The starting design was an 81-residue minibinder modelled against an RNA polymerase sigma factor 70 region 4 type 2 domain-containing protein from Alphaproteobacteria.

Target: MGVALDPEEIDRNTAIDGAAAAEAVLTLRSVEEAMKTLSEDHRTILHLVCVEELSYAEAAEVLDVPKGTVMSRLARARLALAERLGIE

Starting design: ELVEAFFLLLFLAEQAERSEEGKERIKRLAKAAAIVLINEFERFMSSSSHHHHHHHEREERRLRRALEKAEEFVDKIESSR

Predicted structure:
């Protein structure tokens, strides 16, 4: 599957400047730092669902909890992360 | 890792539902982060041709997946206006 190297994508990306790139890098680092401040449960659920892209059912099996628990934990983890980053 | 942070930033951008201000801010940040990853990928591919290495395939695979998601995210935003 062709990814990211499409000439059309490159043309579209030519608008970014150094200030925008610097802000993006700082934001990514802020996400890394915010993750360190979350509880182990919140970090784990974000990693399984967002990074490893497990379904809620799959994450529930890995963690040995009900699927509803996965959903509520993910919601709280998202809010905690957003709060650390100052976004809503 | 920056790639992991990007996945999380993208998750936050996709889940943003409240204020119009918050949605626009995080979408702008996610788009800028996607462009940064694209530029880093081009540099990574060039640098890889000069390095003899192990395990770079896993990092490259994760980066390619992140770029795929970045493109999908940008396309979604543009089609929804």
């Amino acid at each position: 599957m062709g990814v990211a190297l499409d000439p059309e994508e490159i043309d579209r990306n030519t608008a970014i400047d150094g200030a925008a790139a610097a802000e993006a890098v700082l934001t990514l680092r802020s996400v890394e730092e915010a993750m360190k401040t979350l509880s182990e449960d919140h970090r784990t659920i974000l990693h399984l669902v967002c990074v490893e892209e497990l379904s809620y059912a799959e994450a529930a099996e890995v963690l040995d909890v009900p699927k509803g628990t996965v959903m509520s934990r993910l919601a709280r983890a998202r809010l905690a992360l957003a709060e650390r980053l100052g976004i809503e | 890792e920056l790639v992991e942070a990007f996945f999380l930033l993208l998750f936050l951008a996709e889940q943003a539902e409240r204020s119009e201000e918050g949605k626009e801010r995080i979408k702008r940040l996610a788009k800028a982060a996607a462009i940064v990853l694209i530029n880093e990928f081009e540099r990574f591919m060039s640098s890889s041709s000069h390095h003899h290495h192990h395990h770079h395939e896993r990092e490259e695979r994760r980066l390619r997946r992140a770029l795929e998601k970045a493109e999908e995210f940008v396309d979604k935003i543009e089609s929804s206006r």

The binder met the target with three helices. The first laid Leu2, Ala5, Leu8, Phe11 and Leu12 along a largely nonpolar surface that included target Leu28, Val31, Met35, Leu46, Cys50 and Leu81. The second touched target Ile16, Ala21, Glu23, Leu28 and Ile87, while the third paired Arg65 and Lys69 with target Glu53.

All structures, and all judgments of whether binding rose, fell or held, were computed rather than measured. Each design was compared with the reference, meaning the best design up to that point, initially the starting one.

## Design 1: A30G

A30G was flagged as probably binding more loosely than the reference. Neither alanine nor glycine at this position in the binder's second helix touched the target steadily, so contacts did not explain the loss. Glycine's flexibility may have destabilized the helix. The substitution was dropped.

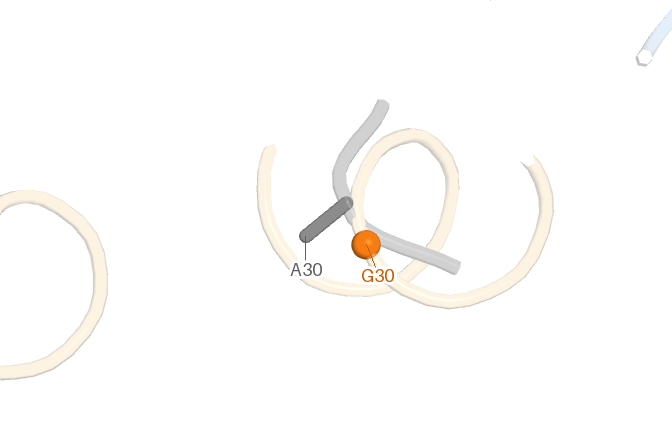
A30G has no target residue near enough to draw; close-ups show old side chains in gray, new ones in orange and target residues in blue. Only one of the repeated predictions is pictured each time, with dashes for its possible hydrogen bonds; only those that persist from model to model count as bonds in the text.

## Design 2: E78D

The predicted binding call for E78D was no change. This substitution shortened an acidic side chain in the binder's third helix while preserving its charge, and neither version made a lasting target contact. The reference stayed as it was.

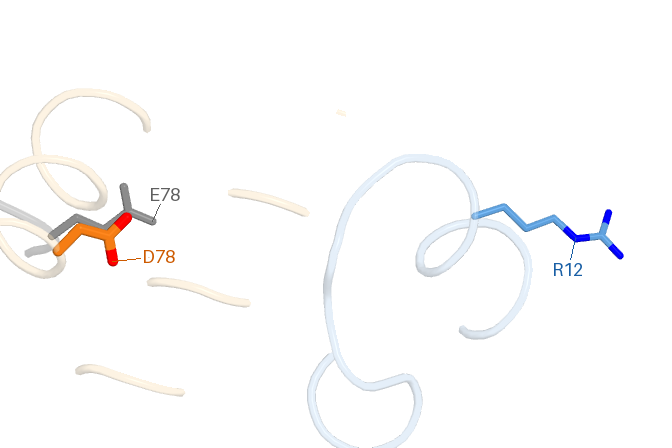
E78D is shown with target Arg12.

## Design 3: A16V and G22P

After A16V and G22P, the modelled interface was plausibly as stable as before. Binder position 16, in a loop, and position 22, in the second helix, lacked steady target contacts before and after. Binder Arg62 newly touched target Val51, without evident benefit. Neither substitution was kept.

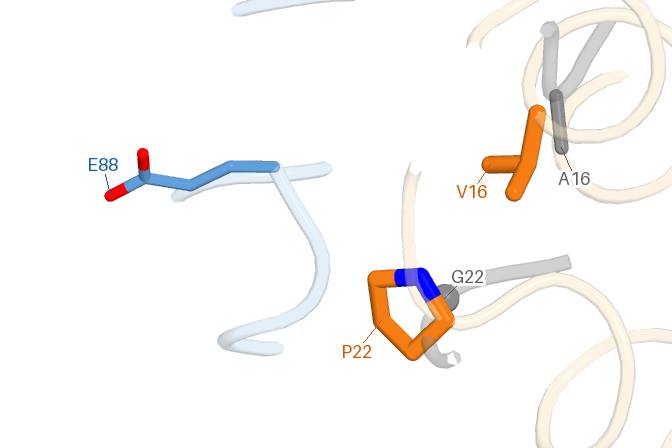
A16V and G22P are shown with target Glu88.

## Design 4: E4Y

There was reason to expect that E4Y weakened binding. Glu4, in the binder's first helix, had rested against target Val51. With tyrosine, the complex could not be modelled reliably, so poor accommodation of the bulky ring was only a possible explanation. Glu4 was retained.

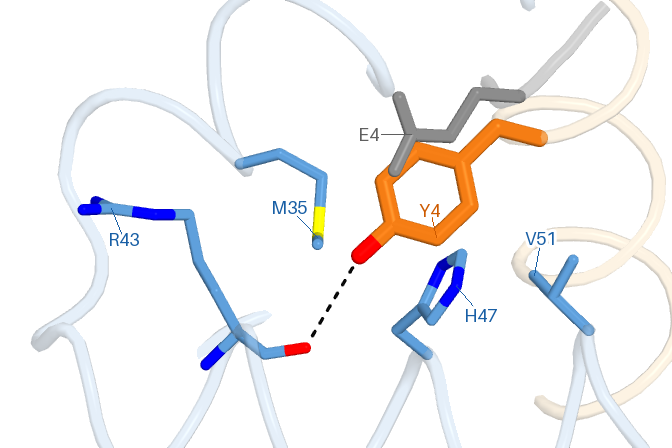
E4Y is shown with target Met35, Arg43, His47 and Val51.

## Design 5: K69G and E78D

In the predictions, the variant with K69G and E78D performed worse than the reference. Lys69, in the binder's third helix, had lain against target Glu53 and formed a salt bridge with it; glycine did neither. Binder position 78 still had no steady partner. Since E78D alone had been neutral, K69G was the likely cause, through the lost charge pair or a less stable helix. Both were discarded.

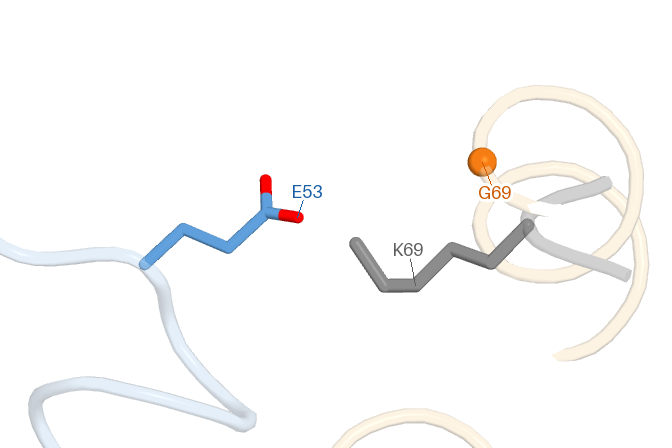
K69G is shown with target Glu53.

## Design 6: R64Q

Benchmarked against the reference, R64Q ranked about equally for predicted binding. Neither arginine nor glutamine at this third-helix position engaged the target, suggesting that the charge was dispensable. A backbone hydrogen bond from binder Leu2 to target Glu32 disappeared at no apparent cost. The reference was unchanged.

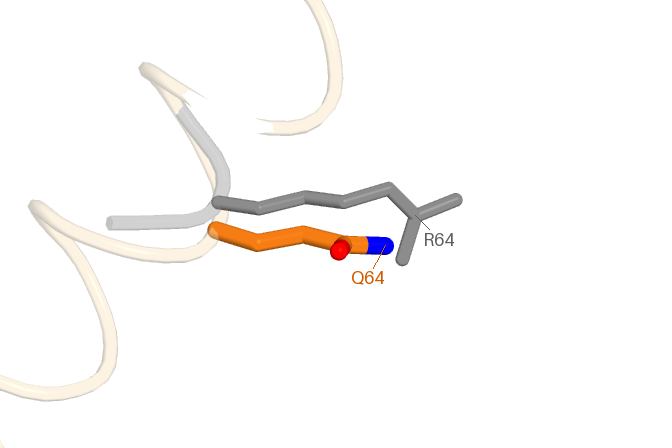
R64Q is shown with the old binder overlaid on the new pose and no target residue near enough to draw.

## Design 7: A33L and I35Q

The pair A33L and I35Q was flagged as probably binding less tightly than the reference. In the binder's second helix, Ala33 had touched target Leu28, whereas the larger leucine met target Ala24 and Thr27. Binder Ile35 had made a nonpolar contact with target Ile16 that glutamine did not maintain. Elsewhere, binder Leu9 gained target Val31, and binder Leu2 lost its hydrogen bond to target Glu32. Either substitution could have been responsible, and neither was kept.

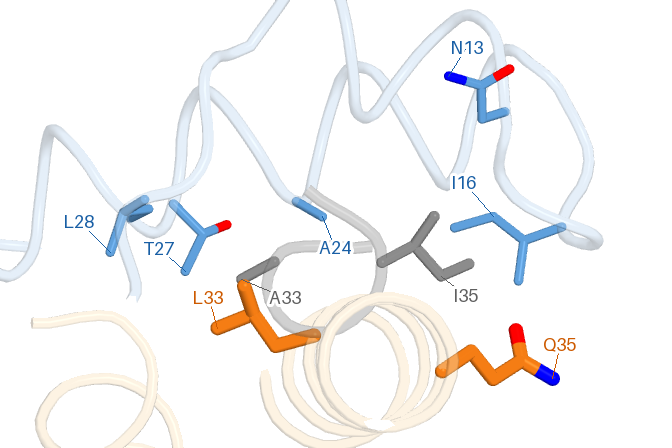
A33L and I35Q are shown with target Asn13, Ile16, Ala24, Thr27 and Leu28.

## Design 8: R64N and D75M

For R64N with D75M, the computed call was no change in binding. Both removed charges from the binder's third helix, at positions with no persistent target contact in either form, which probably explained the tolerance. Neither was adopted.

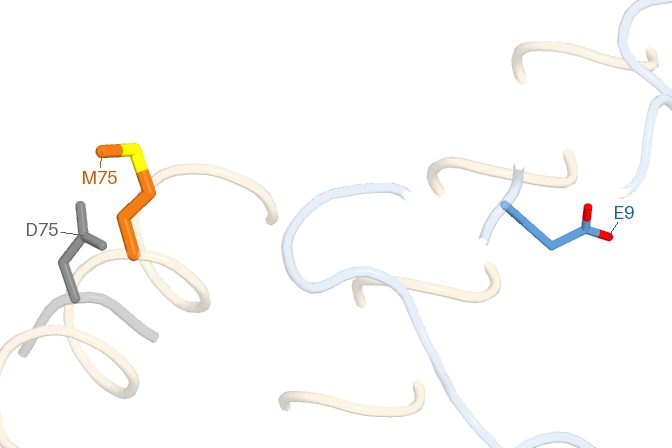
D75M is shown with target Glu9.

## Design 9: A5Y

After A5Y, the predicted interface was plausibly less stable. Ala5, in the binder's first helix, had nestled against target Leu28 and Val31. The tyrosine variant gave no trustworthy binding arrangement, but crowding was a reasonable inference, since a site that fits a methyl group may have no room for an aromatic ring. Ala5 stayed.

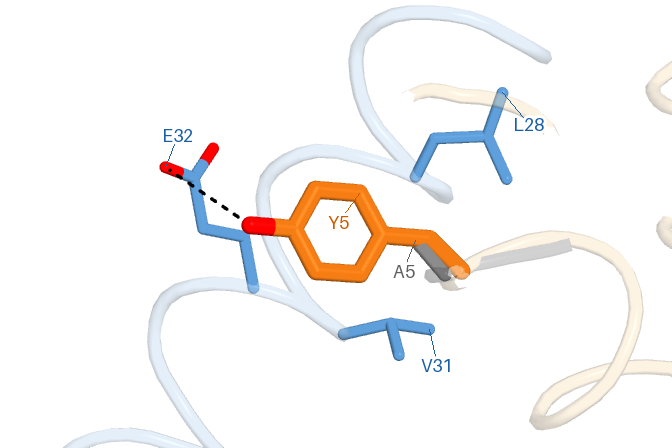
A5Y is shown with target Leu28, Val31 and Glu32.

## Design 10: F11D

There was reason to expect that F11D made binding much stronger. Phe11, in the binder's first helix, had lain against target Leu46, Cys50, Leu74 and Arg78. Aspartate gave up the leucines, kept the cysteine and formed a salt bridge with target Arg78. The site looked hydrophobic, but pairing with the arginine's positive charge was apparently worth more than the ring's broader packing. This design became the reference.

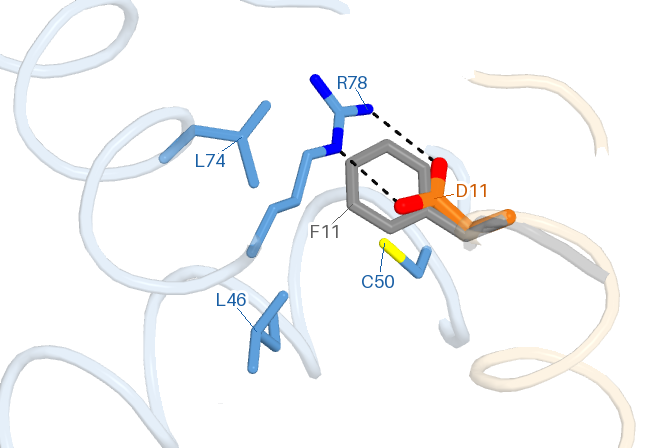
F11D is shown with target Leu46, Cys50, Leu74 and Arg78.

## Design 11: F6A

Computationally, F6A performed far worse than the reference. Both phenylalanine and alanine at this first-helix position only grazed target Leu28, so direct contact did not explain the loss. The wider interface shifted, however: binder Leu9, Ala33 and Val36 lost target Thr27, Leu28 and Ala21, respectively, while binder Leu12, Arg25 and Ala32 gained target Ala82, Gly86 and Ala24. The ring may have helped hold the binder's helices in position. Phe6 was retained.

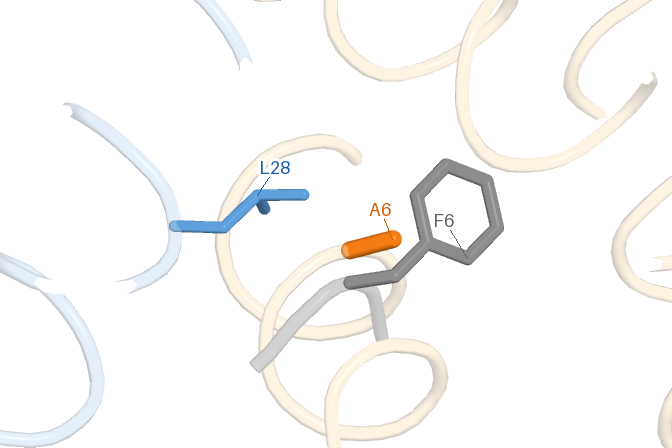
F6A is shown with target Leu28.

## Design 12: R65M

Set against the reference, R65M ranked far lower for predicted binding. Arg65, in the binder's third helix, had both leaned on target Glu53 and formed a salt bridge with it. Methionine, long but uncharged, scarcely reached that residue. As with binder Lys69, the result suggested that this acidic spot favored a positive partner. Arg65 stayed.

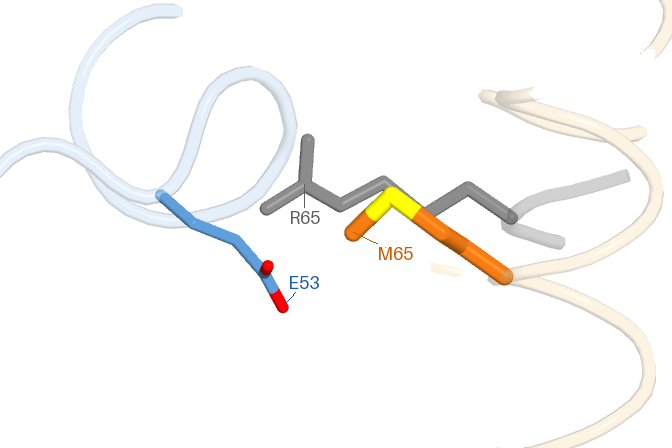
R65M is shown with target Glu53.

## Design 13: L2D

L2D was flagged as probably binding much more loosely than the reference. Leu2, at the start of the binder's first helix, had packed against target Leu28. Aspartate preserved the backbone hydrogen bond to target Glu32 but lost that packing and placed a negative charge beside the glutamate. Binder Arg65 also lost its packing against target Glu53. Repulsion and lost nonpolar contact probably both contributed, and the substitution was dropped.

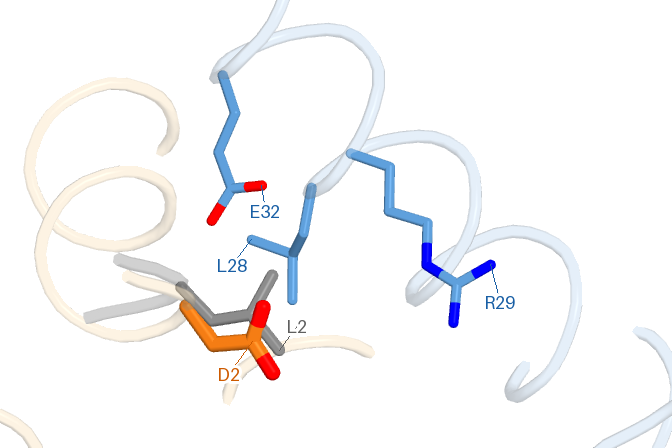
L2D is shown with target Leu28, Arg29 and Glu32.

## Design 14: V36A

The predicted call for V36A was a large loss in binding. Val36, in the binder's second helix, had sat against target Ala21, whereas alanine merely brushed target Ala24. Neighboring binder Ile35 also lost target Ile16. Valine's branched side chain seemed necessary to fill the space and seat this stretch of helix, and it was retained.

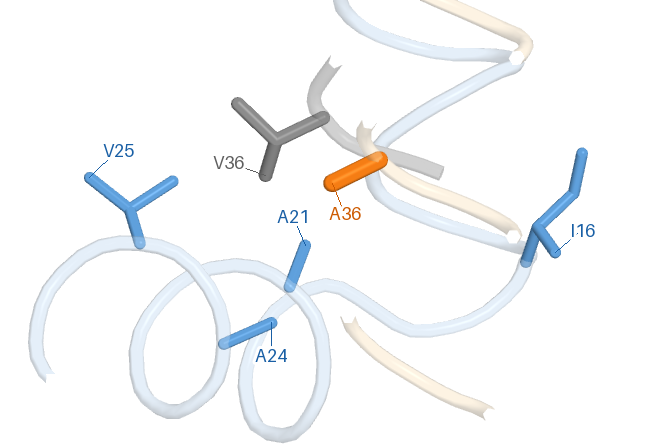
V36A is shown with target Ile16, Ala21, Ala24 and Val25.

## Design 15: E1S and A16L

After E1S and A16L, the modelled interface was plausibly more stable. At the binder's N-terminus, Glu1 had hardly touched target Glu32; serine made a backbone hydrogen bond to it and removed a potentially repulsive charge. In the binder's loop, Leu16 reached target Arg78, Leu79 and Ala82, where alanine, and earlier valine, had found no steady partner.

Elsewhere, binder Leu2 gained target Arg29, binder Arg25 hydrogen-bonded to the backbone of target Gly86, and binder Arg28 formed a salt bridge with target Glu23. The credit could not be divided between the substitutions. Both joined F11D in the new reference.

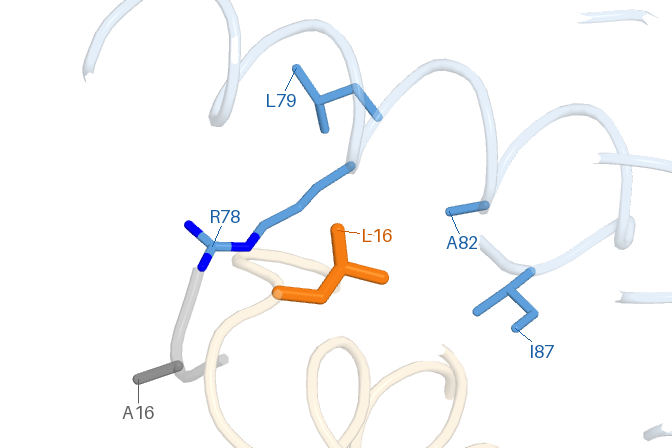
A16L is shown with target Arg78, Leu79, Ala82 and Ile87, with the old binder overlaid on the new pose.

## Design 16: L8V and E21H

L8V with E21H was expected to make binding neither stronger nor weaker. In the binder's first helix, valine kept Leu8's contacts with target Val31 and Met35 but lost target Leu46, Cys50 and Val51. Binder Phe7 picked up target Cys50, perhaps compensating. Binder position 21, in the second helix, had no steady contact with either side chain. Neither substitution was carried forward.

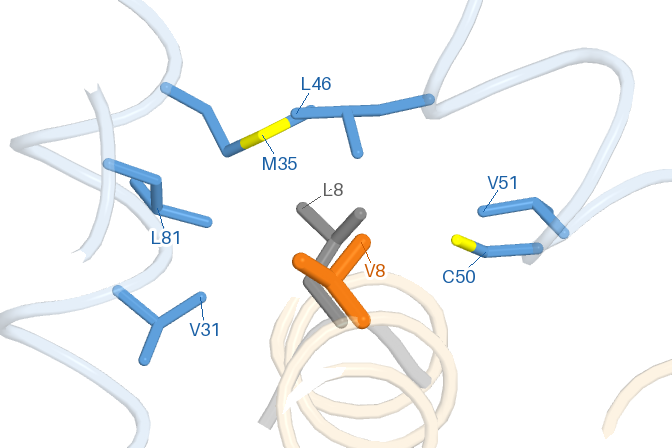
L8V is shown with target Val31, Met35, Leu46, Cys50, Val51 and Leu81.

## Design 17: I26M and S46R

The variant with I26M and S46R was predicted to perform worse than the reference. In the binder's second helix, methionine preserved Ile26's contact with target Ile87, and position 46 remained without a partner. However, binder Leu16 lost target Ala82, and the links from binder Arg25 and Arg28 to target Gly86 and Glu23 disappeared. A shift in seating may have explained the loss, though neither substitution was isolated. Both were dropped.

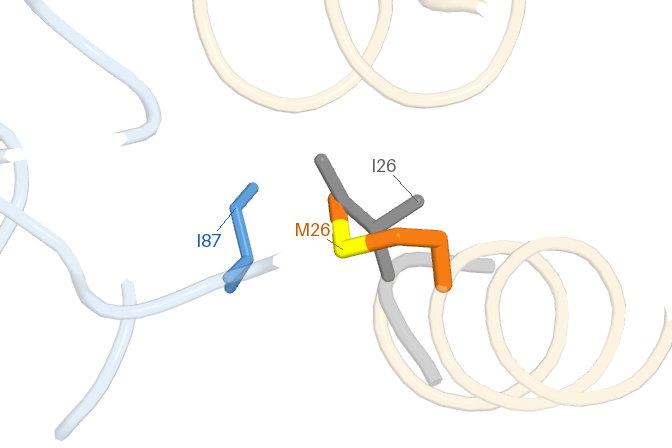
I26M is shown with target Ile87.

## Design 18: R58H and D75V

Compared with the reference, R58H with D75V ranked about level for predicted binding. In the binder's third helix, position 58 had no steady contact before or after. Val75 touched target Glu9, which aspartate had not, but a nonpolar group against an acidic residue probably offered little. The reference stood.

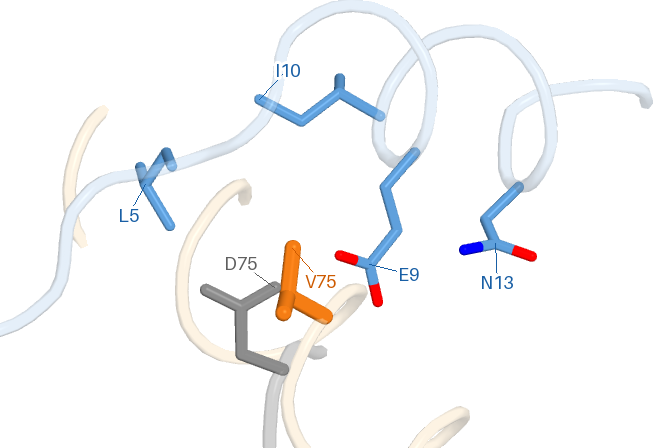
D75V is shown with target Leu5, Glu9, Ile10 and Asn13.

## Design 19: L12V and N39L

The pair L12V and N39L was flagged as probably binding far more loosely than the reference. Leu12, in the binder's first helix, had spanned target Arg78 and Leu81; the shorter valine reached only the leucine. Asn39, in the second helix, had hydrogen-bonded to the backbone of target Thr14. Leucine's side chain could not do so and only skimmed target Ile10. Binder Leu16, Arg25 and Arg28 again lost target Ala82, Gly86 and Glu23, respectively. Either substitution could have driven the loss, and neither was kept.

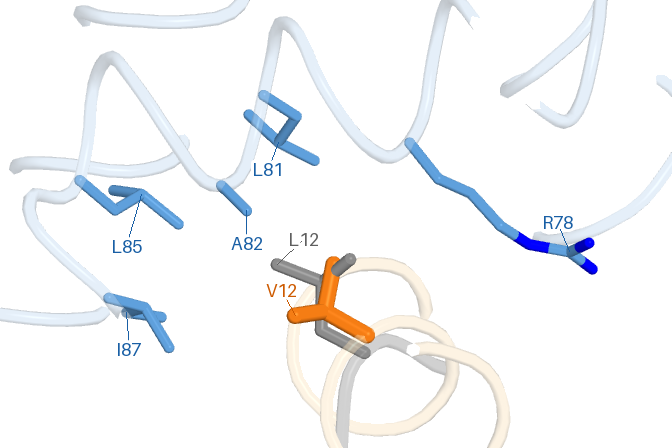
L12V is shown with target Arg78, Leu81, Ala82, Leu85 and Ile87.

## The resulting design and the target's preferences

The best design overall was design 15, carrying E1S, F11D and A16L. Its interface was modelled with confidence, and its predicted binding was far better than that of the starting design.

Final design: SLVEAFFLLLDLAEQLERSEEGKERIKRLAKAAAIVLINEFERFMSSSSHHHHHHHEREERRLRRALEKAEEFVDKIESSR

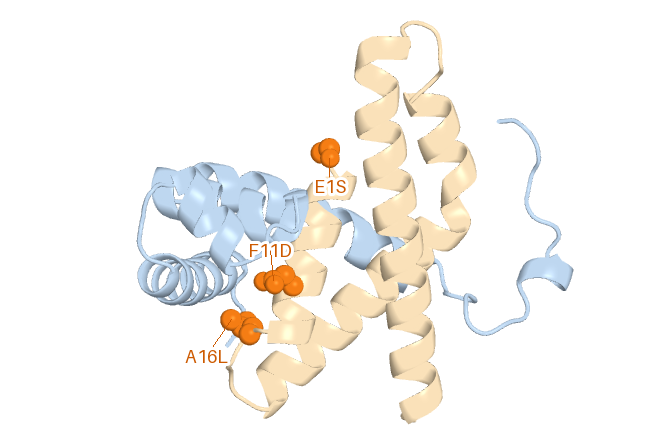
The final complex shows the target in pale blue, the binder in pale orange and the side chains changed from the start as orange spheres.

The predictions favored a closely fitted nonpolar surface supported by matched charges. On the binder, that meant an acid at position 11 for target Arg78, and basic residues at 65 and 69 for target Glu53. It also meant leucine at 2 against target Leu28, a small residue at 5, valine at 36 against target Ala21, and phenylalanine at 6, probably for structural support.

With less certainty, because they were changed only in pairs, the predictions favored binder Ser1 by target Glu32, Leu12 and Leu16 around target Arg78, Ala33 and Ile35 in the second helix, and Asn39 for the backbone of target Thr14. Binder position 8 tolerated a smaller nonpolar residue, and positions 58, 64, 75 and 78 accepted the changes tried.

The choices to avoid, by these predictions, were tyrosine at binder position 4 or 5, glycine at 30, an acid at 2 beside target Glu32, trimming Phe6 or Val36 to alanine, and removing a positive charge facing target Glu53.